# An antibody Fv against a SiaC family domain

The starting design is an antibody Fv whose heavy chain (HC) and light chain (LC) straddle an acidic helix of the target, a SiaC family regulatory phosphoprotein domain-containing protein from Cytophagales.

Target: MNDLSIKGYACSPTVYFNDQTGELTLDGEYYQEYDVAFFKPVYDWLDGYLRKKGRKITVNLKLSHLNSSARRRIDQILECLQDYHTSHKGKVMVKWFYFDTDTKEEGIELAETFNNLPIHVLPV

Starting design: VH: EVKLEESGGGLVQPGGSMKLSCVASRFIFYQFYLNWVRQSPEKGLEWVAQIKDKEDGYATHYAESVKGRFTISRDDSKSSVYLQMNNLRAEDTGIYYCTGTTGANWGQGTLVTVSA VL: DIVMTQAAPSVPVTPGESVSISCRSSKSLVNKNGDIKLYWFLQRPGQSPQLLIYRASFRASGVPDRFSGSGSGTAFTLRISRVEAEDVGVYYCMQTLQNSSTFGAGTKLELK

The predicted pose of the binder on its target:
Amino acid sequence: MNDLSIKGYACSPTVYFNDQTGELTLDGEYYQEYDVAFFKPVYDWLDGYLRKKGRKITVNLKLSHLNSSARRRIDQILECLQDYHTSHKGKVMVKWFYFDTDTKEEGIELAETFNNLPIHVLPV
Amino acid sequence: EVKLEESGGGLVQPGGSMKLSCVASRFIFYQFYLNWVRQSPEKGLEWVAQIKDKEDGYATHYAESVKGRFTISRDDSKSSVYLQMNNLRAEDTGIYYCTGTTGANWGQGTLVTVSA
Amino acid sequence: DIVMTQAAPSVPVTPGESVSISCRSSKSLVNKNGDIKLYWFLQRPGQSPQLLIYRASFRASGVPDRFSGSGSGTAFTLRISRVEAEDVGVYYCMQTLQNSSTFGAGTKLELK
Repeated sequence: MNDLSIKGYACSPTVYFNDQTGELTLDGEYYQEYDVAFFKPVYDWLDGYLRKKGRKITVNLKLSHLNSSARRRIDQILECLQDYHTSHKGKVMVKWFYFDTDTKEEGIELAETFNNLPIHVLPV
Repeated sequence: EVKLEESGGGLVQPGGSMKLSCVASRFIFYQFYLNWVRQSPEKGLEWVAQIKDKEDGYATHYAESVKGRFTISRDDSKSSVYLQMNNLRAEDTGIYYCTGTTGANWGQGTLVTVSA
Repeated sequence: DIVMTQAAPSVPVTPGESVSISCRSSKSLVNKNGDIKLYWFLQRPGQSPQLLIYRASFRASGVPDRFSGSGSGTAFTLRISRVEAEDVGVYYCMQTLQNSSTFGAGTKLELK
């Protein structure tokens, strides 16, 4: 399958998912409402990518200003990655990048919530 | 899954001292803030203390009811958080849990009884 | 300190009914990013507390969808639709807005 590349807008992040390296990046603010047109390609690519066993995946999350809808979308991504990791189909590492106290604490909360997924909370 | 195990509780006289320990496993321990929360039948759940990570200077915060008597500390190399409790009072009696910031993970607790 | 108030110390319920548990804070729990730092826990008899709801409205992993949270600012509600026997226990709200946390006094859900 091919890489996924979506250019970000003011309220949705830039997406770059690299099929060859397994590096999956979301970067930017994410508070778009009615985001099906944005999110569906993202989730569908990931769902297809995870059908193959043995992948080594690194997820880079450089996100801020998540509203309730956007957080639910991130949770959906992390749920399928956690299942992939814990079922031993492949290996997943998540990196949450923060630039202030609030984004750091959001990353800590994600790491506590998805406790079977290695989520590293790192400064930019 | 994350496992938190508290230990060090027991019976102690008023004015005495006790040190609690909590060991974490399957946790990227060094990046989390750690908390002690206690529970009694009279007060329910009561937050006691927090210690932040190394990047935040291991900053500590305490409930007013324990300031000056309790000290929280951590050892990241042992994935452990501690609570040194001094000048204990009857109202400190309860089950002591260690948790992260959100309470997504709790241990089984260790009982502290302060009684003459 | 931010004071958390759960006005009802207990709520009797019949299985299959819906119930709401209220929590109020002495200060707004919204941080600079618009996140609501309000959490709900259930403690069943003889067990450690269990996280039900984080950030006022998000269900924790494994929590049935009959649990829902709502509210903003200083007033919050946990709703349990179609209560089951396993929902019996004490429900606590907790805030984590600043460098400290505080819990409400708890609301005990009892079968009538």

Numbering is sequential along each chain, not by an antibody scheme, and residues without HC or LC belong to the target. All structures and effects here come from computation, and none has been confirmed by experiment.

CDR-H3 hydrogen-bonds to Glu112, CDR-H1 covers Ile108 and reaches the strand at Ile119 to Val121, and the carboxylates of CDR-H2 surround Lys104. The light chain meets Glu109 and a neighboring helix bearing Arg71 and Asp75. Each round edits the best design so far, the template, and is compared with it.

## The acidic helix and its neighbors

Round 1 puts phenylalanine in place of HC Ala104, serine in place of LC Asp35 and phenylalanine in place of LC Tyr54, and the ranking hardly moves. HC Phe104 extends the alanine's contact with Glu112 to Glu109 and Thr113, and LC Ser35 removes a negative charge near Glu106. However, LC Phe54, now against Arg71, has no hydroxyl for Asp75, and HC Asn105 loses its bond to Asn115. Gains and losses may cancel.

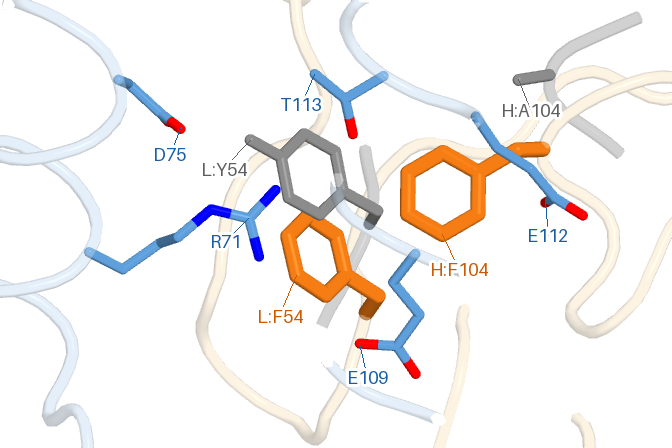
LC Tyr54 to phenylalanine and HC Ala104 to phenylalanine near Arg71, Asp75 and Glu112, with old side chains gray, new ones orange and target residues blue. Only one of the repeated predictions is pictured each time, with dashes for its possible hydrogen bonds; the discussion ignores those that don't recur across predictions.

In round 2, tryptophan in place of both HC Phe32 and HC Thr102, with threonine in place of HC Tyr33, is predicted to diminish binding sharply. The original aromatics cover Ile108, Ala111 and Glu105, whereas their replacements reach only Glu112. HC Trp102 lies against Ile108 and Glu109 but lacks the threonine's backbone and side-chain bonds to Glu112. Either disruption could be responsible.

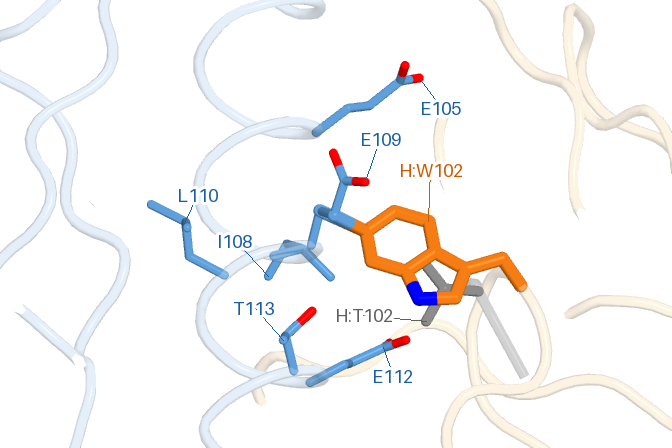
HC Thr102 to tryptophan, with Ile108, Glu109, Glu112 and Thr113.

Round 3 brings aspartate in place of LC Asn33, glutamine in place of LC Lys37 and tyrosine in place of LC Arg55. It ranks lower. LC Tyr55 hydrogen-bonds to Arg71 and Glu109, ending the arginine's awkward proximity to Arg71 but also its salt bridge to Glu109. LC Gln37, like the lysine, only grazes the helix, and LC Asp33 sits near Glu106. All three edits make the binder more negative, which probably suits this acidic surface poorly.

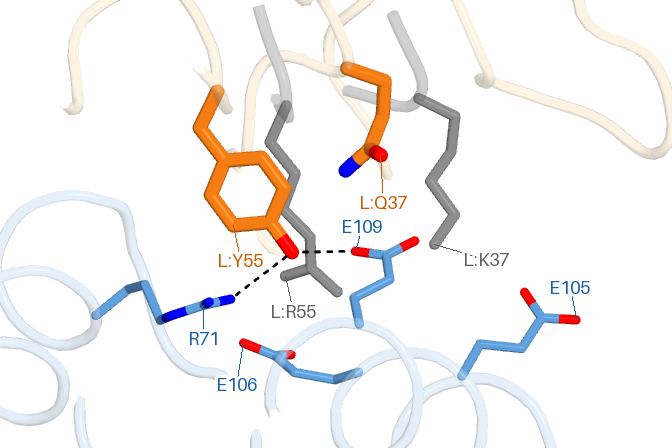
LC Arg55 to tyrosine and LC Lys37 to glutamine, with Arg71, Glu105, Glu106 and Glu109.

## CDR-L1 and the heavy-chain loops

With aspartate in place of LC Asn31 and tyrosine in place of LC Asn33, round 4 ranks level with the template. Both asparagines only brush the target. The tyrosine rests against Asp102 and hydrogen-bonds to Asp100, but the new aspartate also approaches Asp102, where repulsion may offset any benefit.

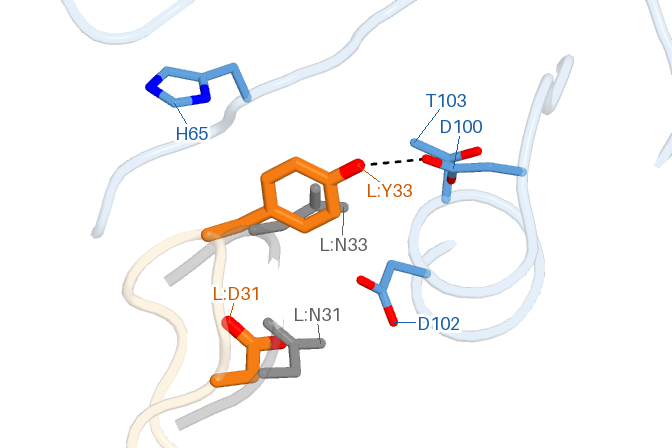
LC Asn33 to tyrosine and LC Asn31 to aspartate, with His65, Asp100 and Asp102.

Round 5 tries lysine in place of HC Tyr33, tryptophan in place of HC Asp53 and tyrosine in place of HC Thr101, and is predicted to diminish binding. The lysine pairs with Glu105 but gives up the ring's cover of Ile108. The tryptophan reaches Ile108 and Lys104 at the cost of a salt bridge to the latter, and HC Glu55 loses its bond to Tyr98. HC Tyr101 keeps the backbone bond to Glu112 and adds contact with Glu109, so the trouble more plausibly lies around Lys104 and Ile108.

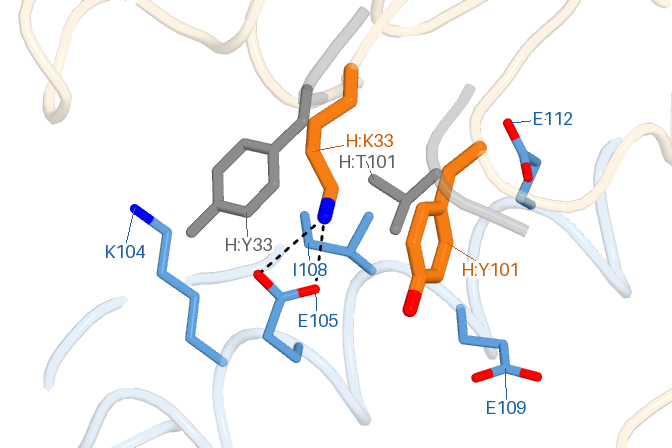
HC Tyr33 to lysine and HC Thr101 to tyrosine, with Glu105, Ile108, Glu109 and Glu112.

Asparagine in place of HC Gly100 and proline in place of HC Thr102 leave round 6 ranked far lower. The asparagine bonds to Glu112, which the glycine scarcely reaches. Proline still touches Glu109, but with neither a backbone NH nor a hydroxyl it loses the threonine's hold on Glu112. Both edits also restrict the backbone and may distort the loop.

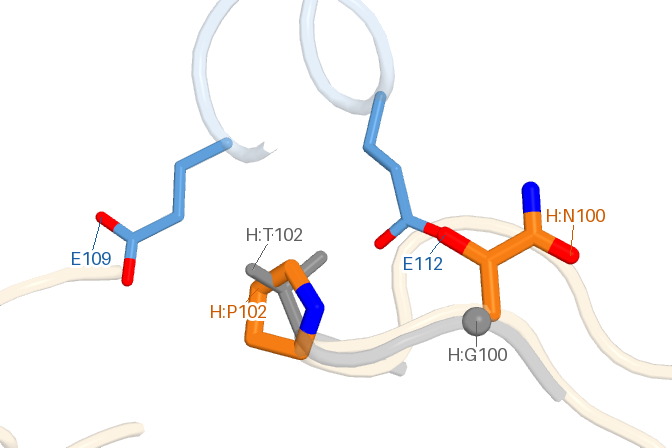
HC Thr102 to proline and HC Gly100 to asparagine, with Glu109 and Glu112.

Round 7 combines tyrosine in place of LC Asn33 with leucine in place of LC Asn99. This is predicted to boost binding, and the design becomes the template. The ring settles against His65 and Asp102, turning a glancing contact into a substantial one, this time without LC Asp31 nearby. Neither residue at LC 99 engages the target consistently. The tyrosine is the visible explanation, though an indirect effect of the leucine remains possible.

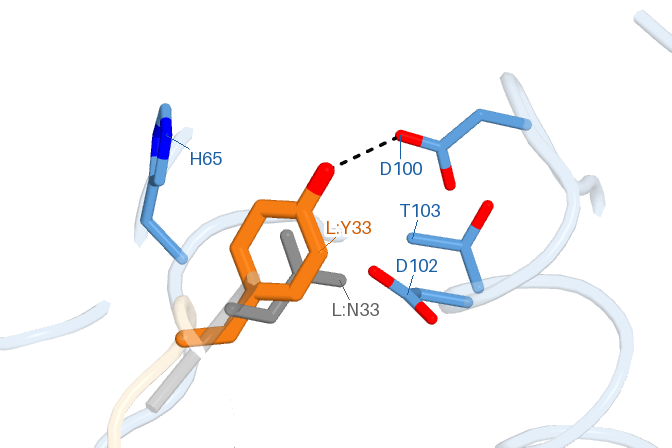
LC Asn33 to tyrosine, with His65, Asp100, Asp102 and Thr103.

## Around Glu112

In round 8, asparagine in place of HC Asp53 and isoleucine in place of HC Thr102 make little difference to the ranking. The asparagine forfeits a salt bridge to Lys104. Isoleucine gives up the hydroxyl bond to Glu112 but retains the backbone bond and reaches Thr113, while the backbones of HC Gly103 and HC Ala104 also engage Glu112. The hydroxyl therefore looks dispensable.

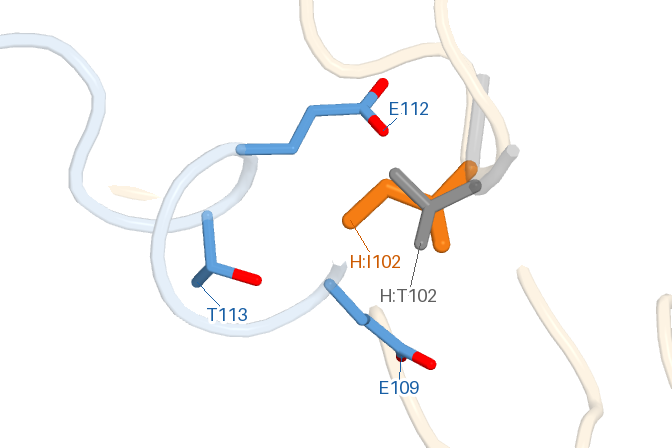
HC Thr102 to isoleucine, with Glu109, Glu112 and Thr113.

Round 9 has valine in place of HC Thr101 and isoleucine in place of HC Thr102, and predicted binding is essentially unchanged. Both keep their backbone bonds to Glu112, and the isoleucine again touches Thr113. Being beta-branched like threonine, they probably preserve the loop's shape.

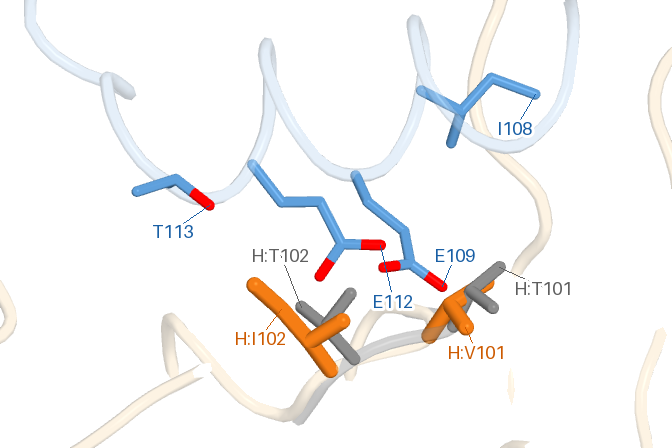
HC Thr102 to isoleucine and HC Thr101 to valine, with Ile108, Glu109, Glu112 and Thr113.

Round 10, with isoleucine in place of both HC Gly100 and HC Thr101 and leucine in place of LC Tyr33, ranks much lower. HC Ile100 presses against Glu112, HC Ile101 loses the backbone bond to it, and LC Leu33 keeps Asp102 but not His65. HC Phe32, HC Tyr33 and HC Thr102 also shed contacts with the helix. Both designs that replace HC Gly100 fall steeply, suggesting little room there, though neither tests that edit alone.

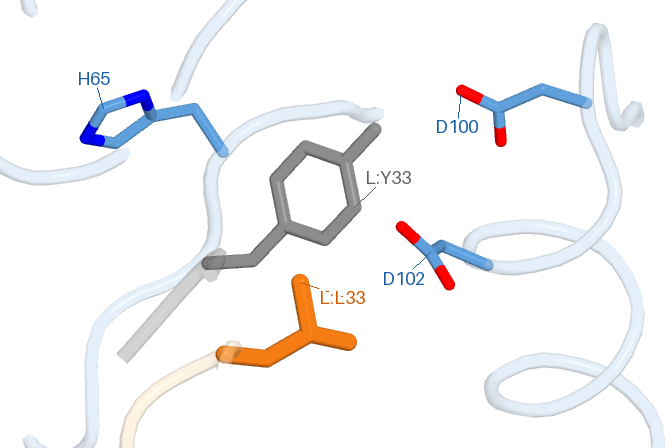
LC Tyr33 to leucine, with His65, Asp100 and Asp102.

For round 11, aspartate in place of HC Glu55 joins valine in place of HC Thr101 and isoleucine in place of HC Thr102. The ranking holds steady. CDR-H3 behaves as in round 9, while the shorter acid keeps the bond to Tyr98 but loses the salt bridge to Lys104. That seems affordable, perhaps because HC Asp53 and HC Asp56 remain.

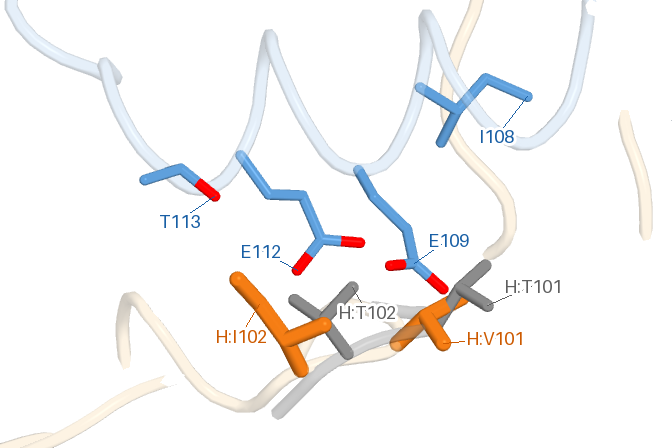
HC Thr102 to isoleucine and HC Thr101 to valine, with Glu109, Glu112 and Thr113.

Round 12 again has valine in place of HC Thr101 and isoleucine in place of HC Thr102, now with asparagine in place of LC Asp35. It ranks higher, and all three edits enter the template. The HC pair keeps its backbone bonds to Glu112 and was neutral in round 9, so the asparagine makes the difference. Where the aspartate faced the negative charge of Glu106, the amide hydrogen-bonds to the backbone of Leu66 and Ser68 and lies against Asn67. Serine in round 1 also removed the charge, without these bonds or a net gain, hinting that the bonds matter.

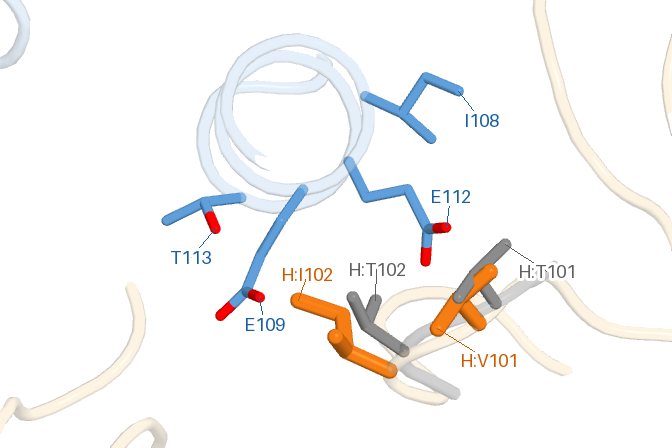
HC Thr102 to isoleucine and HC Thr101 to valine, with Ile108, Glu109 and Glu112.

## The rim of the interface

Tyrosine in place of LC Ala60 and threonine in place of LC Ser101 are predicted to boost binding in round 13, and both are carried forward. The tyrosine spans a gap to Thr113 that alanine cannot. HC Ile102 also meets Thr113, and HC Gly103 and HC Ala104 gain backbone bonds to Glu112, so CDR-H3 may be better seated. LC 101 has no lasting target contact before or after, and its share is unknown.

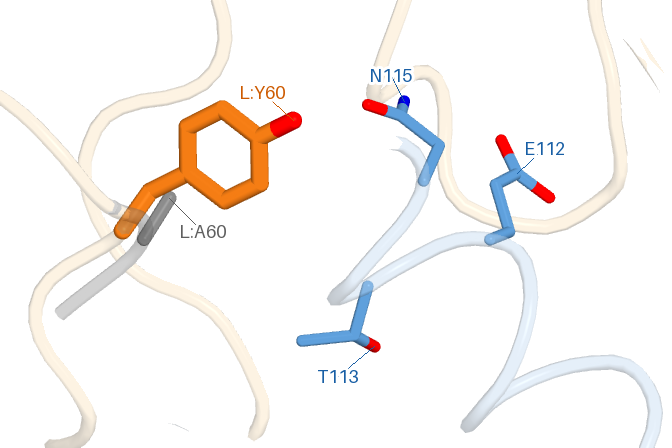
LC Ala60 to tyrosine, with Glu112, Thr113 and Asn115.

Round 14 puts aspartate in place of HC Glu55 and glycine in place of LC Ala56, with no appreciable change in rank. The aspartate again keeps the Tyr98 hydrogen bond and loses Lys104, along with some packing against Tyr98. LC 56 stays clear of the target.

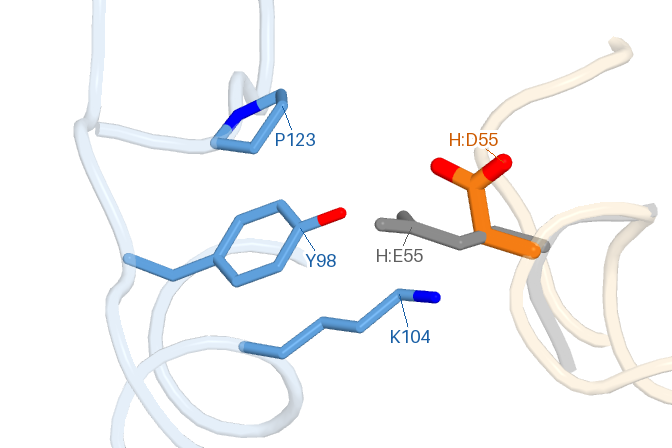
HC Glu55 to aspartate, with Tyr98, Lys104 and Pro123.

In round 15, lysine in place of HC Ala104 and phenylalanine in place of LC Asn35 are predicted to diminish binding. The lysine keeps the backbone bond to Glu112 and adds a bond to Asn115. The phenylalanine spreads across Leu66 to Ser68, Arg71 and Glu106 but cannot make the asparagine's hydrogen bonds, and LC Ser57 loses its bond to Arg72. Broader contact probably fails to repay the lost polar fit, though the lysine could also contribute.

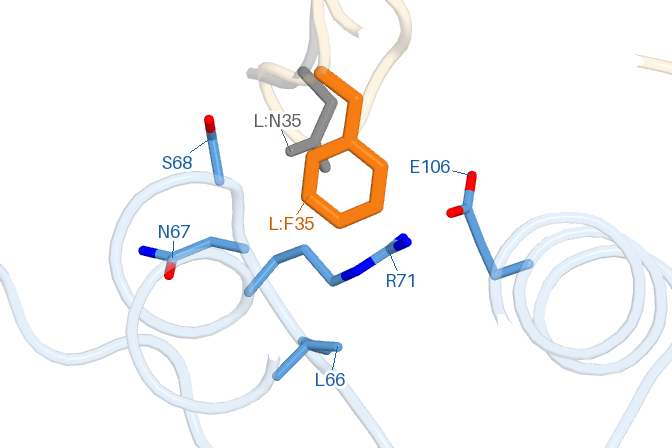
LC Asn35 to phenylalanine, with Leu66, Asn67, Ser68, Arg71 and Glu106.

## What this target wants

The best design is that of round 13, which ranks far higher than the start and has a confidently predicted interface. It carries HC Val101 and HC Ile102, with LC Tyr33, LC Asn35, LC Tyr60, LC Leu99 and LC Thr101.

Final design: VH: EVKLEESGGGLVQPGGSMKLSCVASRFIFYQFYLNWVRQSPEKGLEWVAQIKDKEDGYATHYAESVKGRFTISRDDSKSSVYLQMNNLRAEDTGIYYCTGVIGANWGQGTLVTVSA VL: DIVMTQAAPSVPVTPGESVSISCRSSKSLVNKYGNIKLYWFLQRPGQSPQLLIYRASFRYSGVPDRFSGSGSGTAFTLRISRVEAEDVGVYYCMQTLQLSTTFGAGTKLELK

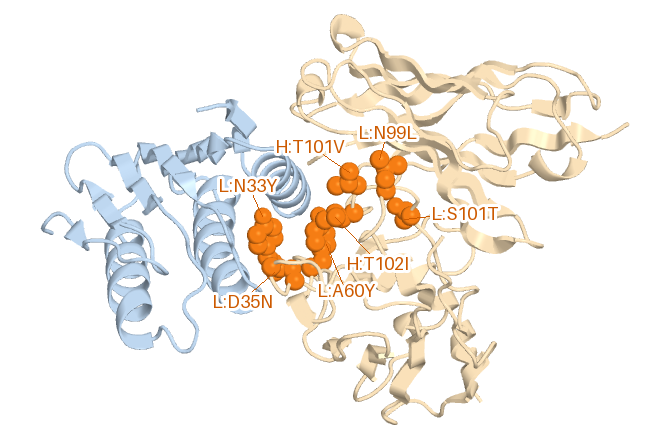
The final complex, with the target pale blue, the binder pale orange and side chains that differ from the start as orange spheres.

The predictions favor a CDR-H3 that holds Glu112 through its backbone from HC 101 to HC 104, with glycine at HC 100 and compact, beta-branched residues at HC 101 and HC 102. They favor keeping HC Phe32 and HC Tyr33 over Ile108, and acids in CDR-H2 around Lys104, though one of those salt bridges seems expendable.

On the light chain, they favor positive LC Lys37 and LC Arg55 facing Glu106 and Glu109, and tyrosines at LC 33 and LC 60 to reach His65, Asp102 and Thr113. The best-supported single gain is asparagine at LC 35, bonding to the backbone of Leu66 and Ser68.

They argue against acids in CDR-L1 near Asp102 or Glu106, proline or tryptophan at HC 102, and bulk that adds contact at the expense of backbone hydrogen bonds.